# A nanobody against a DUF6471 domain-containing protein from Alphaproteobacteria

Target: MPERTDWEEKAKGILRSEMARHSVTYAQLVEKLAKKGIEDNERNLRNKVSRGKFTAGFLLQCLSALGCTSLQLE

Starting nanobody (numbered sequentially, not by an antibody scheme): QVQLQESGGGLVQAGGSLRLSCAASERLSKILLIGWFRQAPGREREFLAQIFLSVNRTYYAESVKDRTTISRDNAKNTVYLEMNNLNADDTGIYFCAADSLDSDSDFLDFDYWGQGTQVTVSS

This is the structural model for those sequences.
């Protein structure tokens, strides 16, 4: 797989950390996104998160679906 | 693959303090989280503290949170556990464990474990 930059590692870590904090699996995140009209599936979601190269829009969609109202960057 | 090495264990007087090190084989930016555990003989492994390295978020077991601090040094790829006011119940083998950002696990199944360092508290 292509090597991620430090910023892409941080983006992946932020999303994975928020999933862990809310106890949300990839399958559950797919369901939460679907309720917001955002179509995905577990394999595609897992691949996008694993690569860390997702868009800022995708990140915001996921954080919103998780109920995240604030984000600590440091 | 993440390799972890604990150090800083040994004999400590009751009322004293410990400072353990967990050196990682990878940059901390490639690690999702590091946690500390301990195990006394004949007892179950006990969670103590963890740090999410991407967001610098820490969590502590309620039983030790008032005297325990987890911290990091990115330049040394090392996470530390400090614990004050030690007593005999703190005797055991202390482990650090990690979950890598390369892992696709859904939850905090610590995939990598150090070999442990013995801490013995004498009265």

All structures and outcomes here are computed predictions, not measurements.

## CDR1 and CDR2 along the target helix

The first design combines binder mutations Ser29→Tyr and Phe52→Gly. Ser29 in CDR1 grazes target Asp6 and Glu9, while Phe52 in CDR2 rests on target Ser17 and Ala20. Computed binding goes down, and no reliable pose emerges. Glycine may leave a hollow where the ring covered the helix.

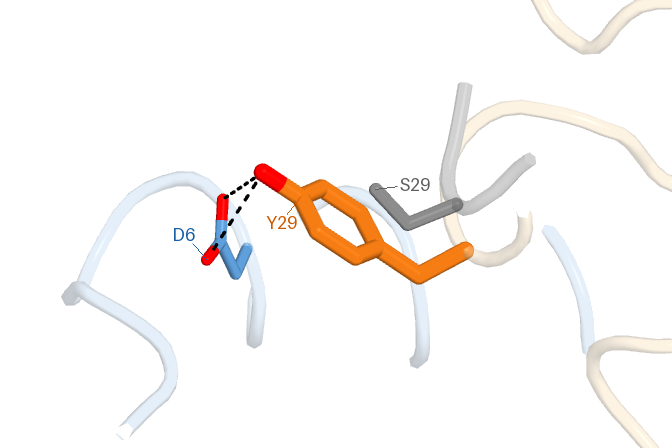
Ser29→Tyr near target Asp6, with old side chains gray, new ones orange and target residues blue. Here and below, any dashes link polar atoms that lie close in one sampled model; the discussion ignores those that don't recur across predictions.

Phe52→Leu comes next, with Asp102→Phe in CDR3, where the aspartate pairs with target Arg4. Computed binding goes down. The pose is again uncertain, so a smaller hydrophobe and a lost salt bridge are both suspects.

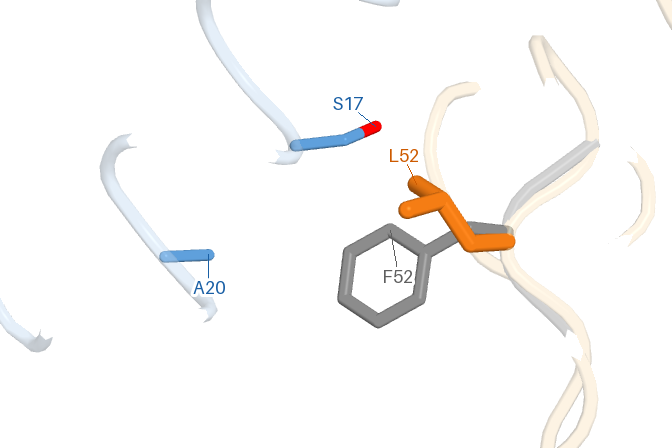
Phe52→Leu overlaid on the earlier pose, by target Ser17 and Ala20.

Arg57→Lys changes a CDR2 residue that bridges to target Glu18 and lies against the like-charged target Arg21. Its partner, Asp109→Glu, changes one with no steady contact. Computed binding goes up, making this the best design so far. Lys57 loses the bridge but stays on Arg21, which binder Phe52 and Tyr59 now also reach, perhaps compensating.

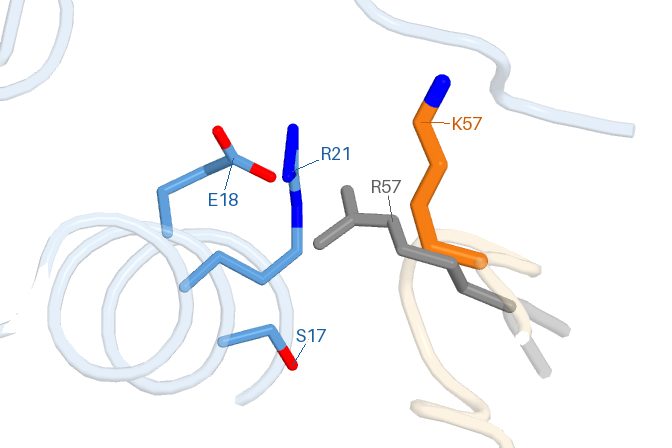
Arg57→Lys beside target Ser17, Glu18 and Arg21.

On that background, Lys30→Pro and Phe52→Arg replace residues lying on target Glu9 and on target Ser17, Ala20 and Arg21, respectively. Computed binding goes down sharply, with no dependable pose. Proline may distort CDR1, and arginine would bring positive charge near target Arg21.

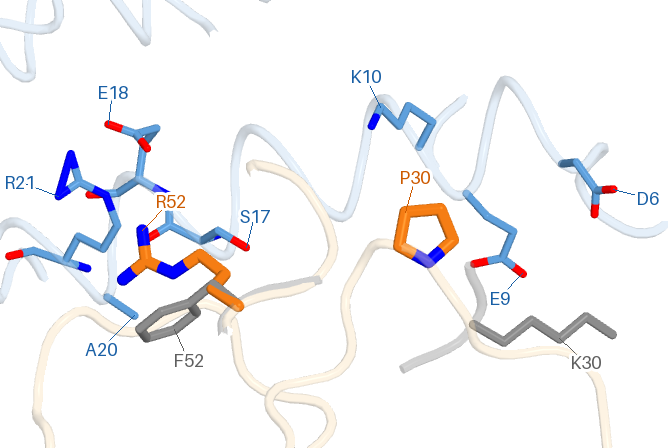
Phe52→Arg and Lys30→Pro overlaid on the earlier pose, near target Glu9, Ser17, Ala20 and Arg21.

Phe52→His and Lys57→Tyr alter two residues that touch target Arg21. Computed binding goes down. His52 hydrogen-bonds to target Ser17 but leaves Ala20 and Arg21, while Tyr57 bonds to target Glu18 and reaches Gln72. These polar gains may not repay the lost phenyl packing and binder Tyr59's lost bond to Arg21.

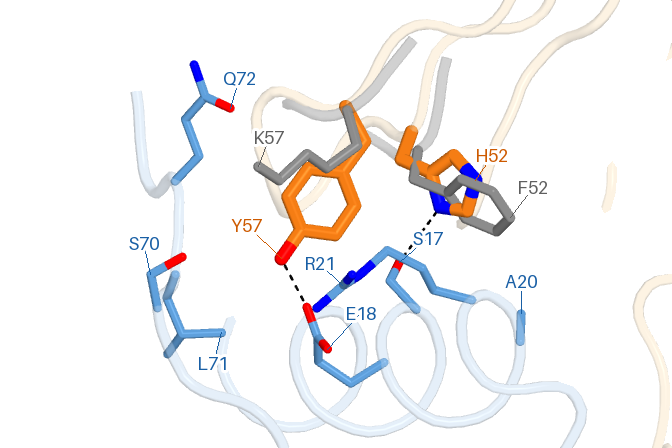
Lys57→Tyr and Phe52→His among target Ser17, Glu18, Ala20, Arg21 and Gln72.

Tyr59→Asp removes a ring that hydrogen-bonds to target Arg21, and Leu101→Glu replaces a CDR3 side chain lying across target Lys12, Gly13 and Arg16. Computed binding goes down steeply, and the binder cannot be placed reliably. Despite the basic neighbors, acids may be poor substitutes for this packing.

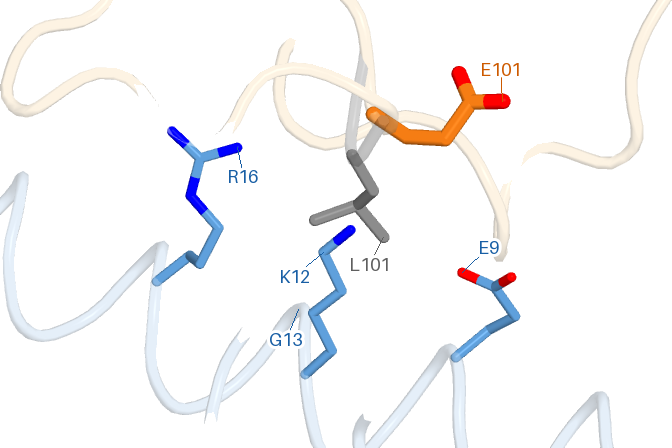
Leu101→Glu near target Glu9, Lys12, Gly13 and Arg16.

Lys57→Arg restores the original residue where lysine touches only target Arg21, alongside Asp99→Asn at a position without steady contact. Computed binding goes up markedly, and this becomes the best design so far.

The pose shifts. Arg57 packs on target Ile14, pairs with Glu18 and hydrogen-bonds to Ser17 and the Gln72 backbone, a network suited to its broad guanidinium group. Binder Phe52 gains target Arg16, Ser54 bonds to the target Glu9 backbone, and Val55 meets target Lys10. The starting nanobody had Arg57 without this full network, so Asn99 or Glu109 may help indirectly.

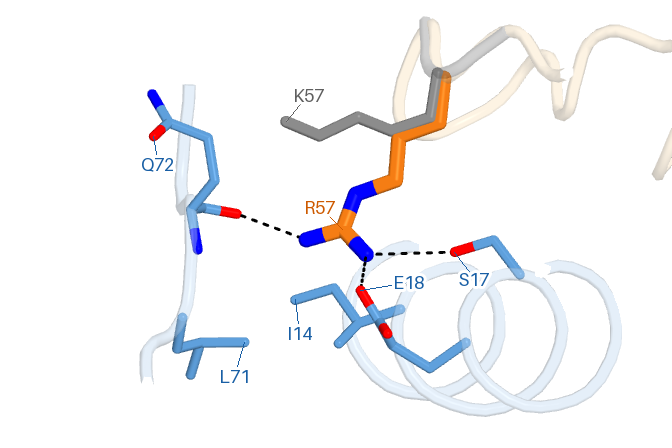
Lys57→Arg with target Ile14, Ser17, Glu18 and Gln72, the old binder overlaid on the new pose.

## CDR3 and the flanking contacts

With Arg57, Asn99 and Glu109 carried forward, the next mutations are Asp106→Gln and Phe107→His. Asp106 pairs with target Arg46 and bonds to the Tyr26 backbone, close to the acidic Glu42. Phe107 covers target Ala20 and loop residues Ser23, Val24 and Thr25. Computed binding goes down a long way. Gln106 keeps the backbone bond but loses the salt bridge, His107 makes no lasting contact, and the pose moves. Both charge and nonpolar cover probably matter here.

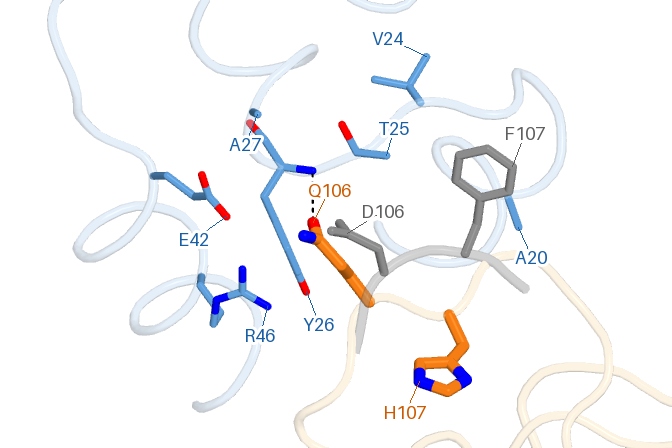
Asp106→Gln and Phe107→His near target Ala20, Thr25, Tyr26 and Arg46.

Leu32→Arg changes a CDR1 residue that only brushes target Lys12 and Arg16. Tyr59→Phe removes the hydroxyl now bonded to the target Ser17 backbone. Computed binding goes down heavily. Phe59 still packs without that bond, and Arg32 pairs with target Glu9 but sits near Lys12 and Arg16, where repulsion may outweigh the gain.

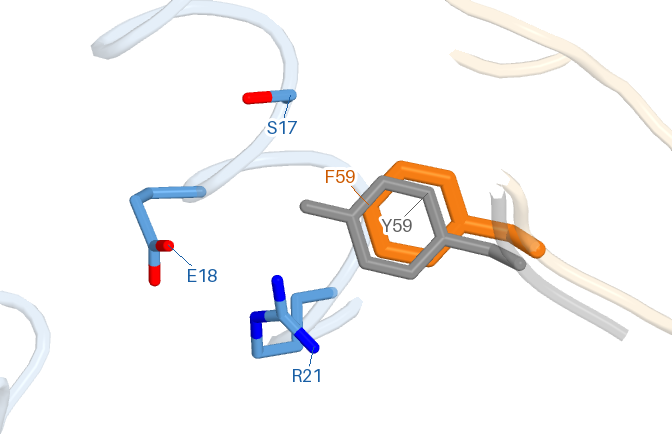
Tyr59→Phe beside target Ser17, Glu18 and Arg21.

Leu101→Glu returns, now with Asp104→Tyr. In this pose Leu101 packs on target Glu9, and the two binder residues bond through their backbones to target Lys12 and Arg46, respectively. Computed binding goes down. Both bonds survive and Tyr104 spreads onto target Asn47 and Ser50, but Glu101 sits near Glu9, a plausible electrostatic cost.

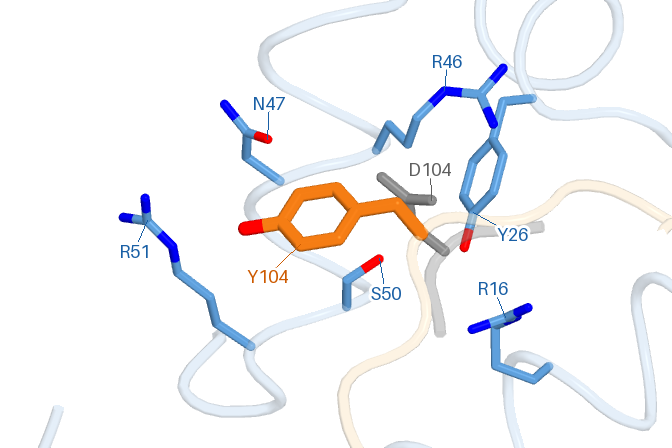
Asp104→Tyr near target Arg46, Asn47 and Ser50.

Phe52→Tyr adds a hydroxyl to the ring on target Arg16, Ser17 and Ala20, while Asp106→Gly removes the partner of target Arg46. The result is that computed binding goes down sharply. In a shifted pose, Tyr52 loses Arg16 and Gly106 holds nothing steadily. The missing CDR3 anchor could explain much of this.

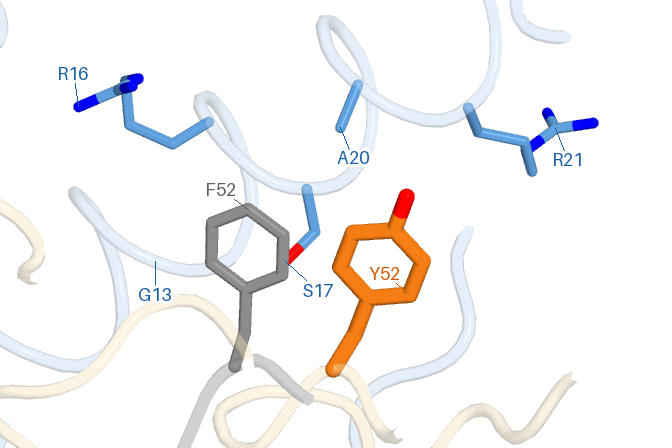
Phe52→Tyr over target Arg16, Ser17 and Ala20.

Ser105→Asn, at a residue whose backbone bonds to target Arg16, accompanies another Asp106→Gln at the Arg46 salt bridge. Computed binding goes down substantially. Both backbone bonds, to target Arg16 and Tyr26, persist, but the bridge goes and the pose moves. With Phe107 retained this time, the case for a charge at 106 strengthens.

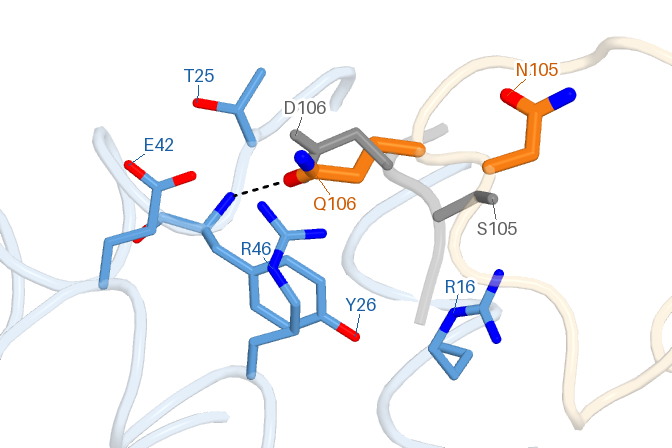
Asp106→Gln and Ser105→Asn near target Arg16, Tyr26 and Arg46.

## Around target Gly13 and Ser17

Leu32→Asp puts an acid where leucine skims target Lys12 and Arg16, and Phe52→His replaces the ring on target Arg16, Ser17 and Ala20. Computed binding goes down by a wide margin. Asp32 forms a salt bridge with Arg16, but His52 retains only Ser17, and binder Tyr59 and Ser103 lose hydrogen bonds. An added ion pair apparently cannot offset these losses.

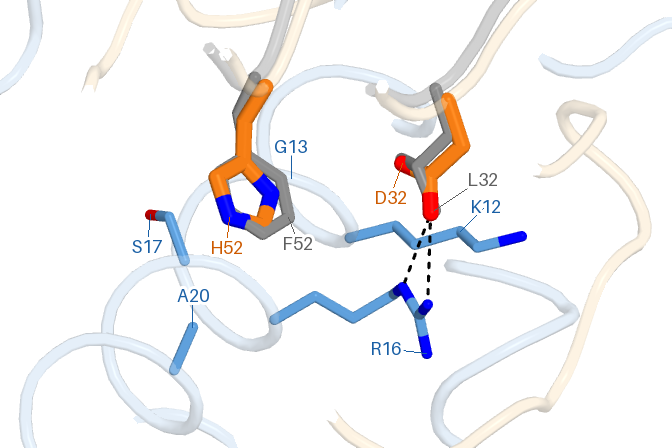
Phe52→His and Leu32→Asp near target Lys12, Arg16, Ser17 and Ala20.

Val55→Tyr enlarges a CDR2 residue nestled against target Lys10 and Gly13, and Leu101→Pro alters the residue bonded to target Lys12. Computed binding goes down severely, leaving no trustworthy pose. Tyrosine may crowd the helix, while proline lacks a backbone NH and constrains the loop.

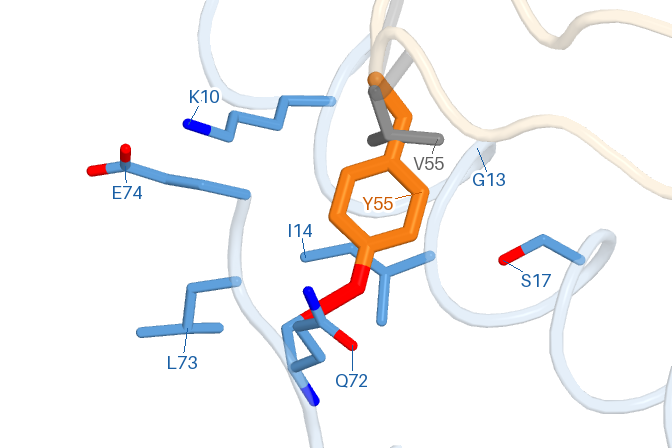
Val55→Tyr near target Lys10, Gly13 and Ile14.

Phe52→Asn and Val55→Asp make both side chains polar along the target stretch from Lys10 to Ala20. Computed binding goes down strongly, and the placement is unresolved. Burying polar groups against target Gly13 and Ala20 is probably costly.

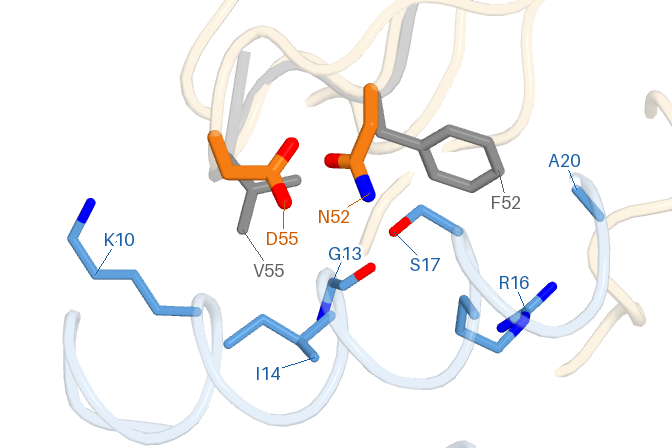
Phe52→Asn and Val55→Asp overlaid on the earlier pose, near target Lys10, Gly13, Ser17 and Ala20.

Val55→Leu lengthens the side chain on target Lys10 and Gly13, while Ser105→Pro changes the backbone bonded to target Arg16. Computed binding goes down greatly. The pose shifts, with Leu55 moving to target Ile14, Ser17 and Glu18. Pro105 packs on target Arg16 and Tyr26 but loses the hydrogen bond. Either change could have upset the fit.

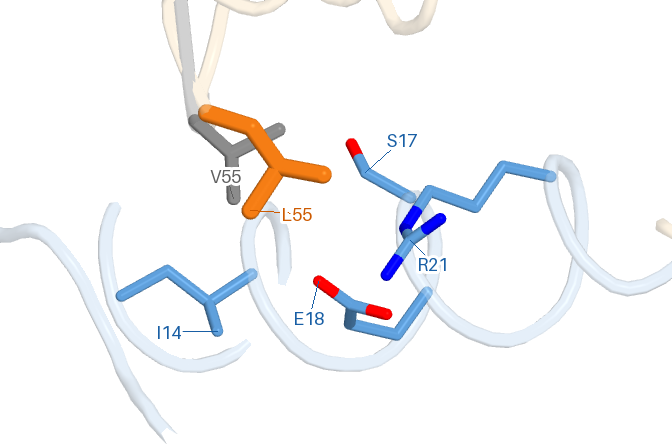
Val55→Leu by target Ile14, Ser17 and Glu18, the old binder overlaid on the new pose.

Val55→Ser and Asp106→Val change the contacts with target Lys10 and Gly13 and with target Tyr26 and Arg46, respectively. Again computed binding goes down sharply. In the altered pose, Ser55 turns to target Gln72 and Val106 has no stable partner, suggesting that each site has lost the chemistry it prefers.

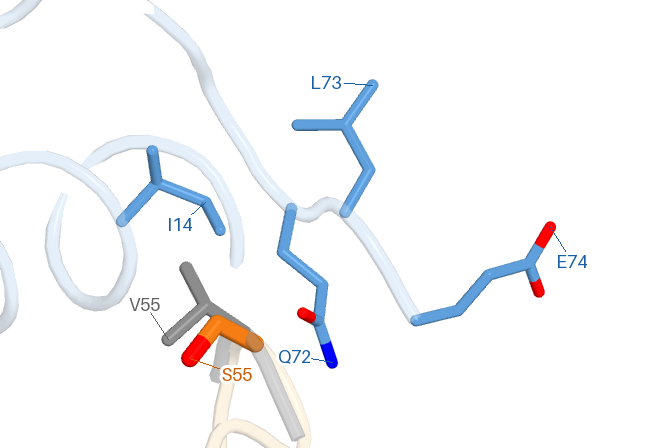
Val55→Ser near target Ile14 and Gln72, the old binder overlaid on the new pose.

Ser54→His replaces the small residue bonded to the target Glu9 backbone, and Arg57→His the one paired with target Glu18. Computed binding goes down far. As the binder shifts, His54 keeps a backbone bond to target Lys10 but leaves Glu9, and His57 touches only target Arg21. Histidine seems too bulky for the first role and too short for the second.

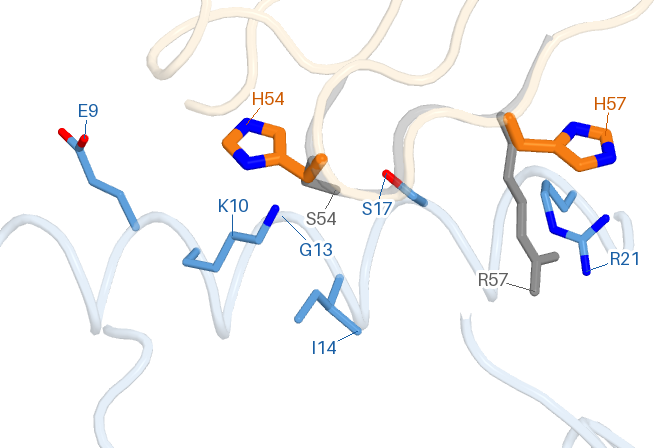
Ser54→His and Arg57→His near target Glu9, Gly13, Ser17 and Arg21, the old binder overlaid on the new pose.

Leu33→Asn changes a CDR1 residue without steady contact, and Leu101→Thr shortens the one that packs on target Glu9 and bonds to Lys12. Computed binding goes up, and both mutations are kept. Thr101 preserves those contacts, Asn33 stays off the target, and binder Leu32 settles onto target Arg16. These small differences do not reveal which mutation helps.

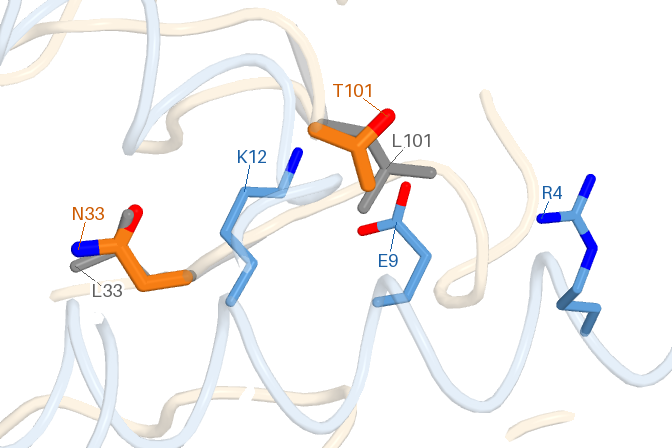
Leu101→Thr and Leu33→Asn, with target Arg4, Glu9 and Lys12.

## The overall best design

This last design is the best overall, with a confidently predicted interface and computed binding far above the start. It carries Leu33→Asn, Asp99→Asn, Leu101→Thr and Asp109→Glu.

Final nanobody: QVQLQESGGGLVQAGGSLRLSCAASERLSKILNIGWFRQAPGREREFLAQIFLSVNRTYYAESVKDRTTISRDNAKNTVYLEMNNLNADDTGIYFCAANSTDSDSDFLEFDYWGQGTQVTVSS

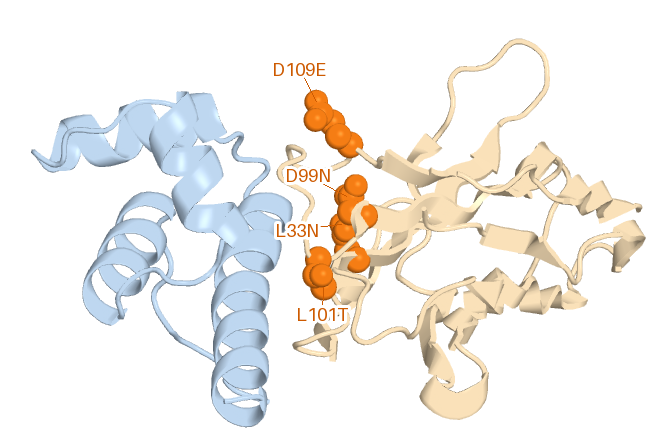
The final complex, target pale blue and binder pale orange, with side chains that differ from the start as orange spheres.

## What the target wants

Since mutations came in pairs, individual preferences are inferences. Along the target helix, the predictions favor binder Phe52 over Arg16, Ser17 and Ala20, a small Ser54 at Glu9, and a compact, nonpolar Val55 on Lys10, Gly13 and Ile14. They also favor binder Arg57 reaching target Glu18 and Gln72, with Tyr59 on target Ser17 and Arg21.

In CDR3, they favor acidic Asp106 facing target Arg46 and hydrophobic Phe107 on the target's Ser23–Thr25 loop. Binder positions 101 and 103 to 105 supply backbone bonds to target Lys12, Arg16 and Arg46, with an uncharged residue such as threonine suiting 101.

The predictions argue against replacing binder residues 52, 55 or 106, putting either charge at 32 or an acid at 101, and adding proline to the contacting loops. Positions with no steady target contact remain worth exploring, since every design with better computed binding changes one.